# Fitting an antibody to a helical surface of mixed chemistry

A surface that mixes hydrocarbon with charge poses a double problem. A binder has to cover the nonpolar side chains closely while leaving each nearby polar group with either water or a suitable partner. The target here, a histidine kinase/HSP90-like ATPase domain-containing protein from Alphaproteobacteria, presents such a site: its helices set leucine, isoleucine and methionine among arginine, lysine and glutamate.

Target sequence: MQYSSELIHTMRQALETVMASVPAHQSVFGLKAAVAECILNAAAHGQTSYDGLVSSASDQIQAIVAMLT

Starting antibody Fv: VH: QVQLVQSGAEVKKPGASVKVSCKGSGYTFTDAVIHWVRQAPGQRLEWIGEIQPEEGETKYNQKFKGRVTLTVDISASTAYMELSSLRSEDTAVYYCARVKIDLKTDTLDVIWGQGTLVTVSS VL: DVVMTQSPLSLPVTPGEPASISCRSSQSYVYKDGKNYLNWYLQKPGQSPQLLIYGASNRASGVPDRFSGSGSGTDFTLKISRVEAEDVGVYYCMQDDANSWTFGQGTKVEIK

All structures and binding outcomes described here come from computation, not measurement. Residues are numbered sequentially along each chain, without an antibody numbering scheme, and the antibody's are marked heavy or light.

At the start, heavy I101 and L103 of CDR-H3 lie against the target's nonpolar side chains, while the light chain meets target H9, Q13, E16 and Y50. Each round alters the best design so far, the incumbent, and is judged against it.

## Round 1: heavy E50→D + heavy E57→D

Both changes shorten an acidic side chain in CDR-H2. Heavy E50 hydrogen-bonds to target S5, and heavy E57 only grazes target S4.

The pair underperforms in silico, so the starting design stays. The variant has no reliable bound structure. A shorter residue at heavy 50 may fail to reach the serine, but the effects of the two changes cannot be separated.

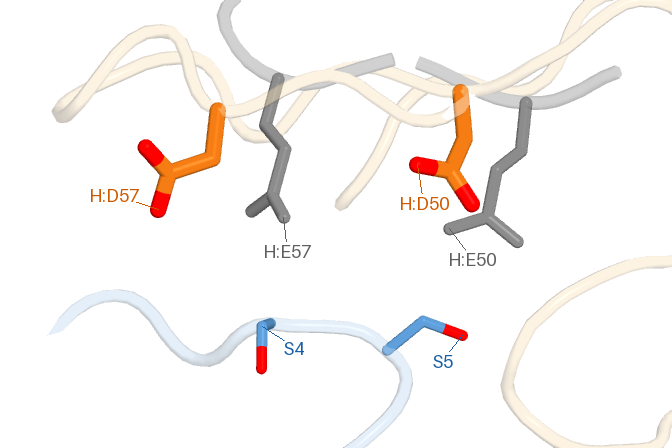
Heavy E50→D + heavy E57→D near target S4 and S5, with old side chains in gray, new ones in orange and target residues in blue. These views use one predicted model apiece and draw its polar contacts as dashes; some don't hold up in repeat predictions, and the text doesn't count them.

## Round 2: heavy I101→F

In CDR-H3, heavy I101 rests against target I8 and R12. Phenylalanine replaces its branched chain with a flat ring.

The modelled interaction gets much stronger, and this variant becomes the incumbent. The ring touches the same two residues, so the gain probably lies in the quality of the fit. An aromatic face can cover a nonpolar side chain and also lie favorably along an arginine.

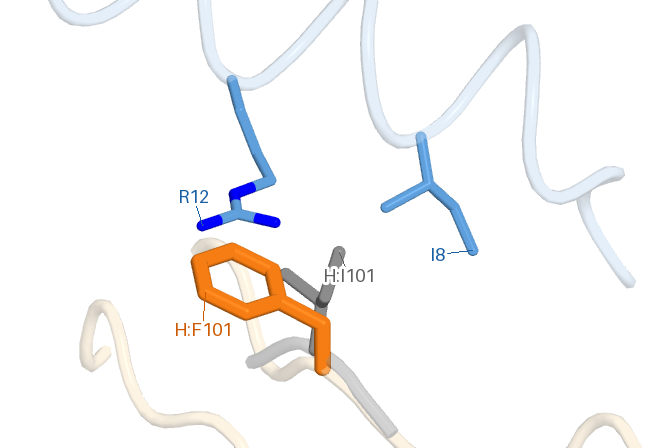
Heavy I101→F beside target I8 and R12.

## Round 3: heavy V33→N + light K32→G

Heavy V33, in CDR-H1, makes marginal contact with target S5. Light K32, in CDR-L1, has no consistent partner in the incumbent.

The calculation favors the pair, and both changes are carried forward. Heavy N33 hydrogen-bonds to target S5 and light G32 brushes target Q13, while a salt bridge from heavy K59 to target E6 disappears. Giving the serine a polar partner is a plausible benefit, although the glycine may contribute too.

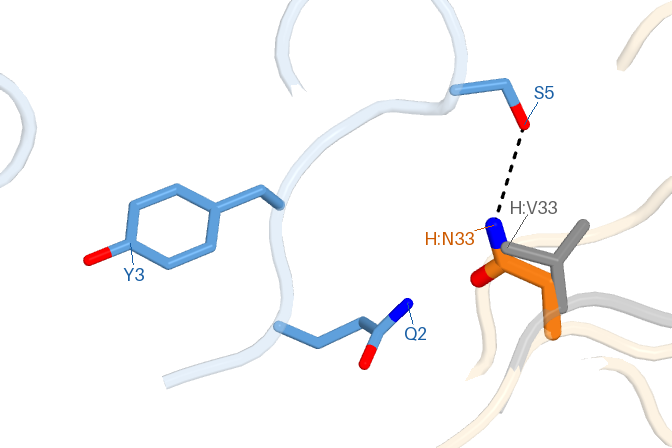
Heavy V33→N with target Q2, Y3 and S5.

## Round 4: heavy L103→W

Heavy L103, in CDR-H3, nestles among target M11, R12, L15, A36, I39 and L40. Tryptophan is also hydrophobic, but larger and more rigid.

This change is predicted to be very harmful and is dropped. No trustworthy pose emerges, so the cause can only be inferred: the double ring probably exceeds the space that leucine occupies.

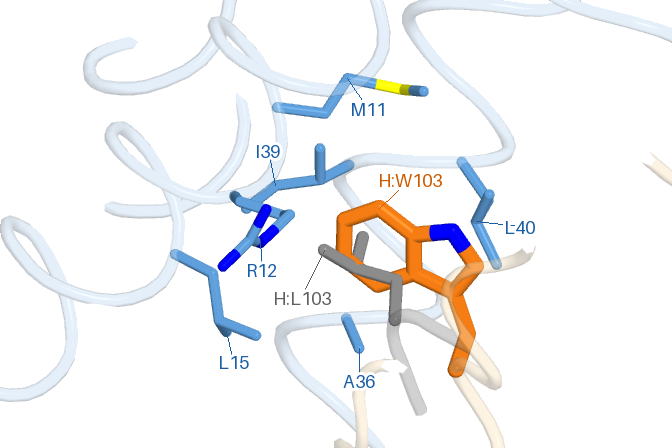
Heavy L103→W among target M11, R12, L15, A36, I39 and L40.

## Round 5: light Y31→D

Light Y31, in CDR-L1, leans on target Q13 and Y50. Aspartate substitutes a small charged group for its ring.

Predicted binding is about the same, and the incumbent stays. Light D31 keeps only a faint contact with target Q13, which suggests that the tyrosine's packing adds little overall.

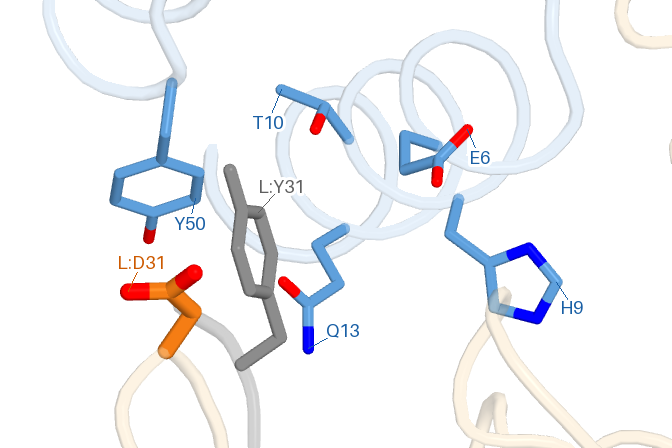
Light Y31→D with target E6, H9, T10, Q13 and Y50.

## Round 6: heavy F101→Y

Heavy F101 covers target I8 and R12. Tyrosine adds a hydroxyl to the ring.

The addition is predicted to be harmless but brings no clear gain, so phenylalanine remains. Tyrosine meets the same partners, as expected if the shared ring does the work.

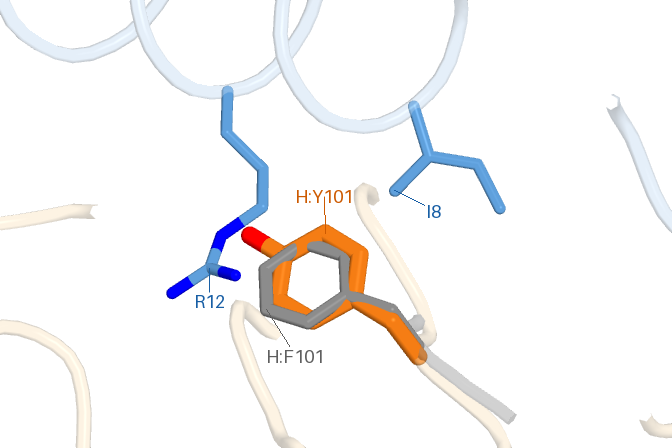
Heavy F101→Y beside target I8 and R12.

## Round 7: light D33→H

Light D33, in CDR-L1, lies just within reach of target E16. Histidine removes the negative charge and adds a ring.

The variant performs on a par with the incumbent in silico and is not adopted. Light H33 gains a hydrogen bond involving backbone with target Q13 and contacts target Y50. The heavy K59 bridge to target E6 returns, but light D96 loses its backbone hydrogen bond with target H9. These gains and losses may offset each other.

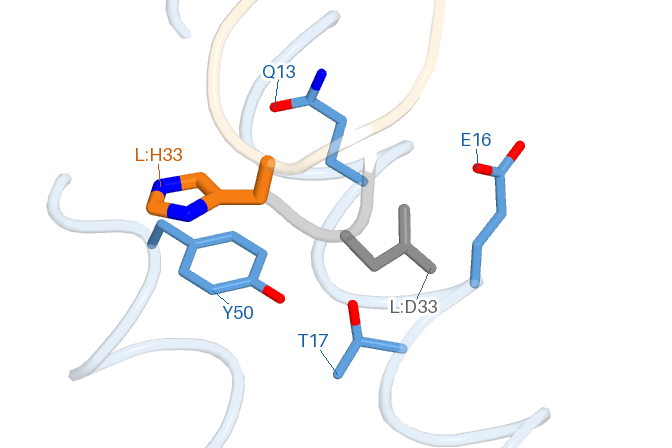
Light D33→H with target Q13, E16, T17 and Y50.

## Round 8: heavy F101→E

The ring of heavy F101 touches both nonpolar target I8 and positive target R12. Glutamate puts a negative charge in its place.

The calculation strongly disfavors the change, and phenylalanine stays. Yet heavy E101 touches both residues and forms a salt bridge with the arginine, as does heavy D106. Heavy K59 and light Y31 also gain polar contacts, while heavy L103 loses target I39 and light D96 loses its backbone bond with target H9.

The new ion pairs probably cannot repay the loss of the ring and the cost of stripping water from a carboxylate beside isoleucine.

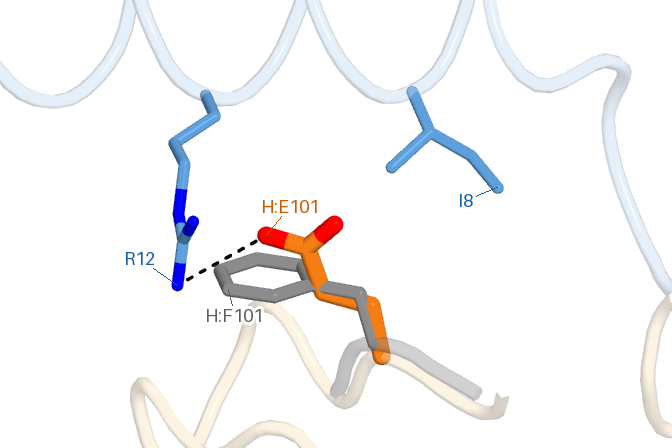
Heavy F101→E beside target I8 and R12.

## Round 9: light Y31→T

Light Y31, still against target Q13 and Y50, is replaced by small, uncharged threonine.

The modelled interaction holds roughly level, leaving the incumbent in place. Like aspartate, threonine merely skims target Q13. Two different replacements thus suggest that this ring is dispensable.

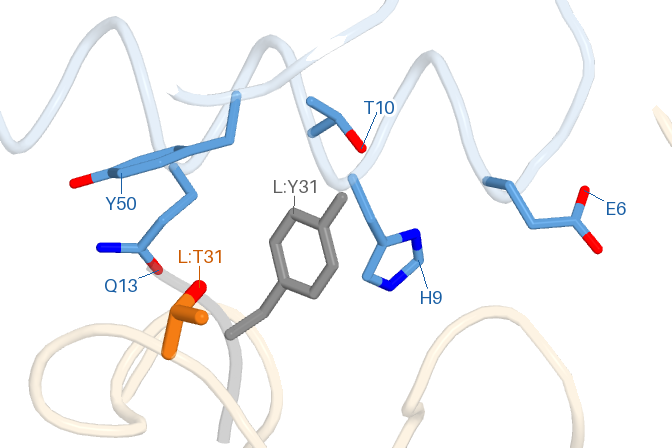
Light Y31→T with target E6, H9, T10, Q13 and Y50.

## Round 10: light G34→N

Light G34, in CDR-L1, makes no lasting contact with the target. Asparagine gives the position a polar side chain.

The change is neutral in the calculation and is not kept. Light N34 also finds no steady partner, although nearby light N36 gains packing against target Q13. The position seems to lie outside the working interface.

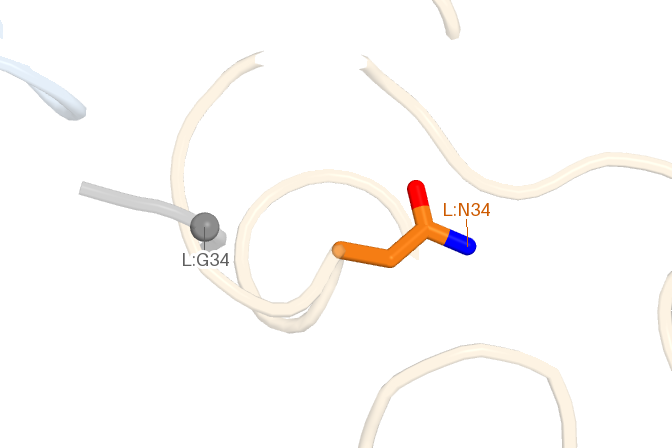
Light G34→N, with the old binder laid onto the new pose and no target residue close enough to draw.

## Round 11: heavy L103→M

Heavy L103 occupies the largely nonpolar pocket formed by target M11, R12, L15, A36, I39 and L40. Methionine has a similar volume but is unbranched.

The modelled interaction gets far weaker, so leucine is retained. Methionine reaches all the same residues, so the contacts alone do not explain the drop. Taken with the tryptophan result, it suggests a need for leucine's compact, branched shape. A flexible methionine may also cost more to hold still.

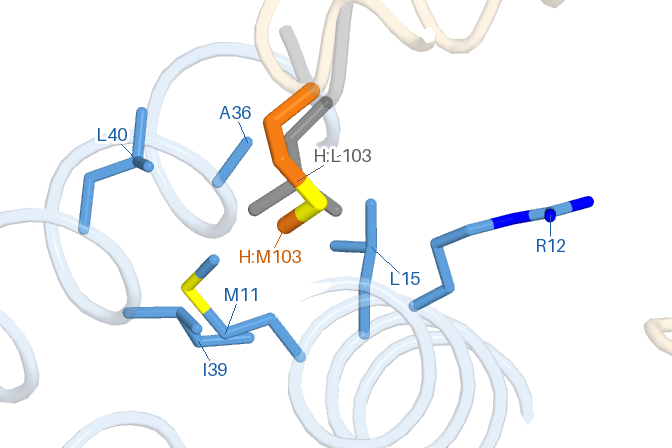
Heavy L103→M among target M11, R12, L15, A36, I39 and L40.

## Round 12: heavy F101→L

Heavy F101 lies over target I8 and R12. Leucine keeps the position hydrophobic without a ring.

This variant underperforms by a wide margin in silico and is set aside. Leucine still touches both partners, but heavy L103 loses contact with target I39. Isoleucine, leucine and glutamate all fall well below phenylalanine, whereas tyrosine matches it. The likeliest requirement is a broad aromatic face, which may also help seat the rest of the loop.

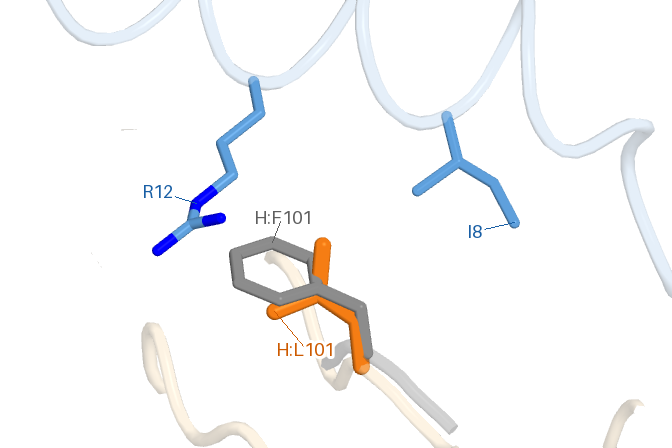
Heavy F101→L beside target I8 and R12.

## Round 13: light A98→G

Light A98, in CDR-L3, sits against target E6 and H9. Glycine removes its methyl group and allows more backbone conformations.

The change is predicted to be helpful and joins the incumbent. Light G98 forms a backbone-to-backbone hydrogen bond with target E6, light D96 gains packing on target H9, and heavy K59 regains its bridge to target E6. Without the methyl, the loop can probably settle closer to the helix.

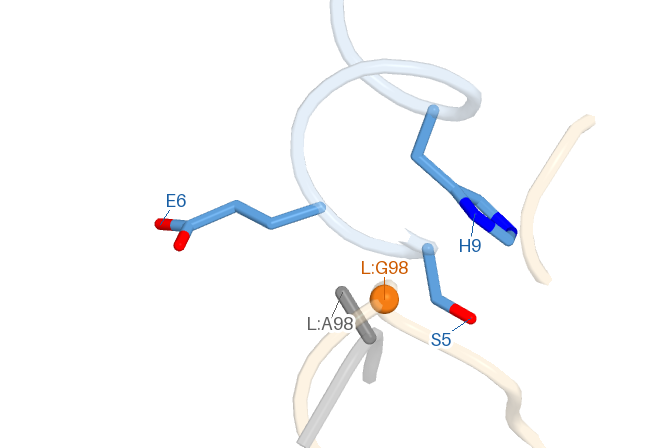
Light A98→G with target S5, E6 and H9.

## Round 14: heavy K59→N + light N99→H

Both positions adjoin target E6. Heavy K59, in CDR-H2, forms a salt bridge with it, and light N99, in CDR-L3, touches it lightly.

The calculation shows no clear preference, so neither change is kept. Heavy N59 has no steady contact, while light H99 packs against the glutamate. Either the bridge is worth little or the new packing compensates for it.

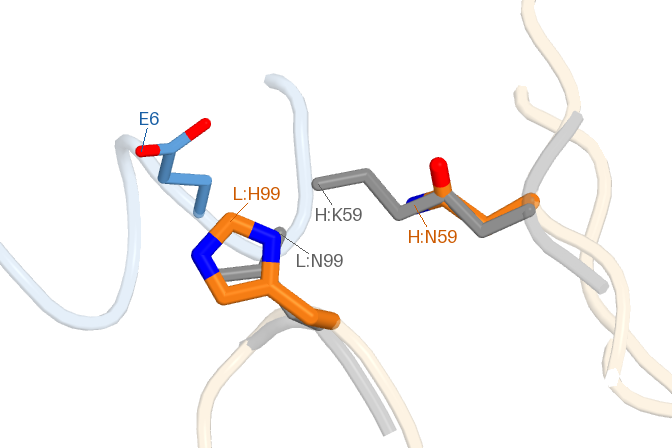
Heavy K59→N + light N99→H around target E6.

## Round 15: light N99→M

Light N99, with its glancing contact to target E6, now changes alone to a longer, nonpolar residue.

Predicted binding hardly moves, and the incumbent stands. Light M99 lies against target E6, and the heavy K59 bridge is lost even though the lysine remains. This glutamate appears to accept either arrangement about equally.

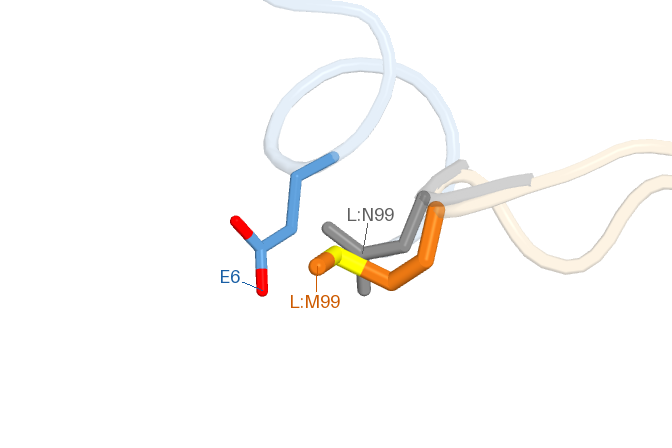
Light N99→M beside target E6.

## Round 16: light N36→D

Light N36, in CDR-L1, packs against target R12, shares a backbone hydrogen bond with it and also hydrogen-bonds to target Q13. Aspartate has nearly the same shape but carries a charge.

The change is predicted to be harmful, and asparagine stays. Light D36 touches target Q13 but loses both hydrogen bonds. It and light D33 now sit near the like charge of target E16, although heavy D106 no longer does. Repulsion and the loss of the amide's hydrogen-bond donor are both plausible causes.

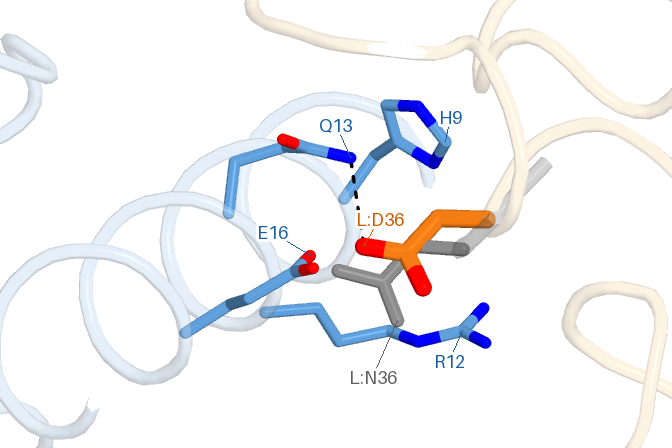
Light N36→D with target H9, R12, Q13 and E16.

## The resulting design

The best design of the series carries heavy V33→N + heavy I101→F + light K32→G + light A98→G. It far outperforms the start in silico, and its interface is predicted with confidence.

Final sequence: VH: QVQLVQSGAEVKKPGASVKVSCKGSGYTFTDANIHWVRQAPGQRLEWIGEIQPEEGETKYNQKFKGRVTLTVDISASTAYMELSSLRSEDTAVYYCARVKFDLKTDTLDVIWGQGTLVTVSS VL: DVVMTQSPLSLPVTPGEPASISCRSSQSYVYGDGKNYLNWYLQKPGQSPQLLIYGASNRASGVPDRFSGSGSGTDFTLKISRVEAEDVGVYYCMQDDGNSWTFGQGTKVEIK

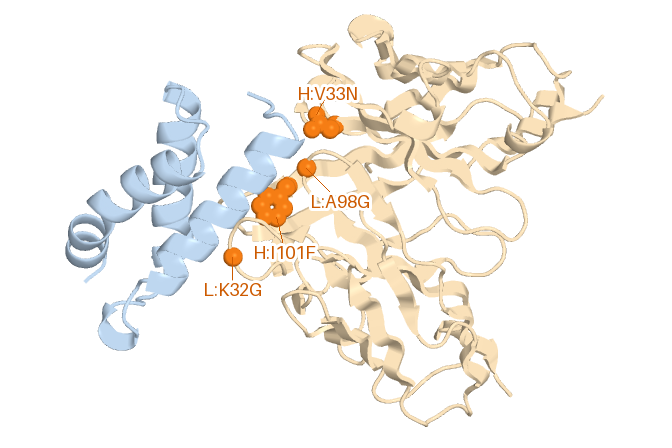
The final complex, with the target in pale blue, the binder in pale orange and side chains that differ from the start as orange spheres.

## What this target wants from a binder

The strongest predicted preferences lie in CDR-H3. Heavy 101 calls for an aromatic ring, phenylalanine or tyrosine, over target I8 and R12. Heavy 103 calls for leucine in the adjoining nonpolar pocket. Nearby, heavy K104 and D106 form modelled salt bridges with target E37 and K32, though no round tests their value.

Around this core, the predictions favor well-placed hydrogen bonds: neutral asparagine at light 36 for target R12 and Q13, and glycine at light 98 for the backbone of target E6. Heavy N33 and E50 both bond to target S5, but the evidence for each comes only from paired changes. Light 31, 33, 34 and 99 tolerate the replacements tried.

The predictions disfavor aliphatic or acidic residues at heavy 101, a bulkier or more flexible side chain at heavy 103, and a negative charge at light 36, near target E16. Extra contacts, even salt bridges, do not by themselves improve predicted binding here, so the shape of the core side chains deserves attention first.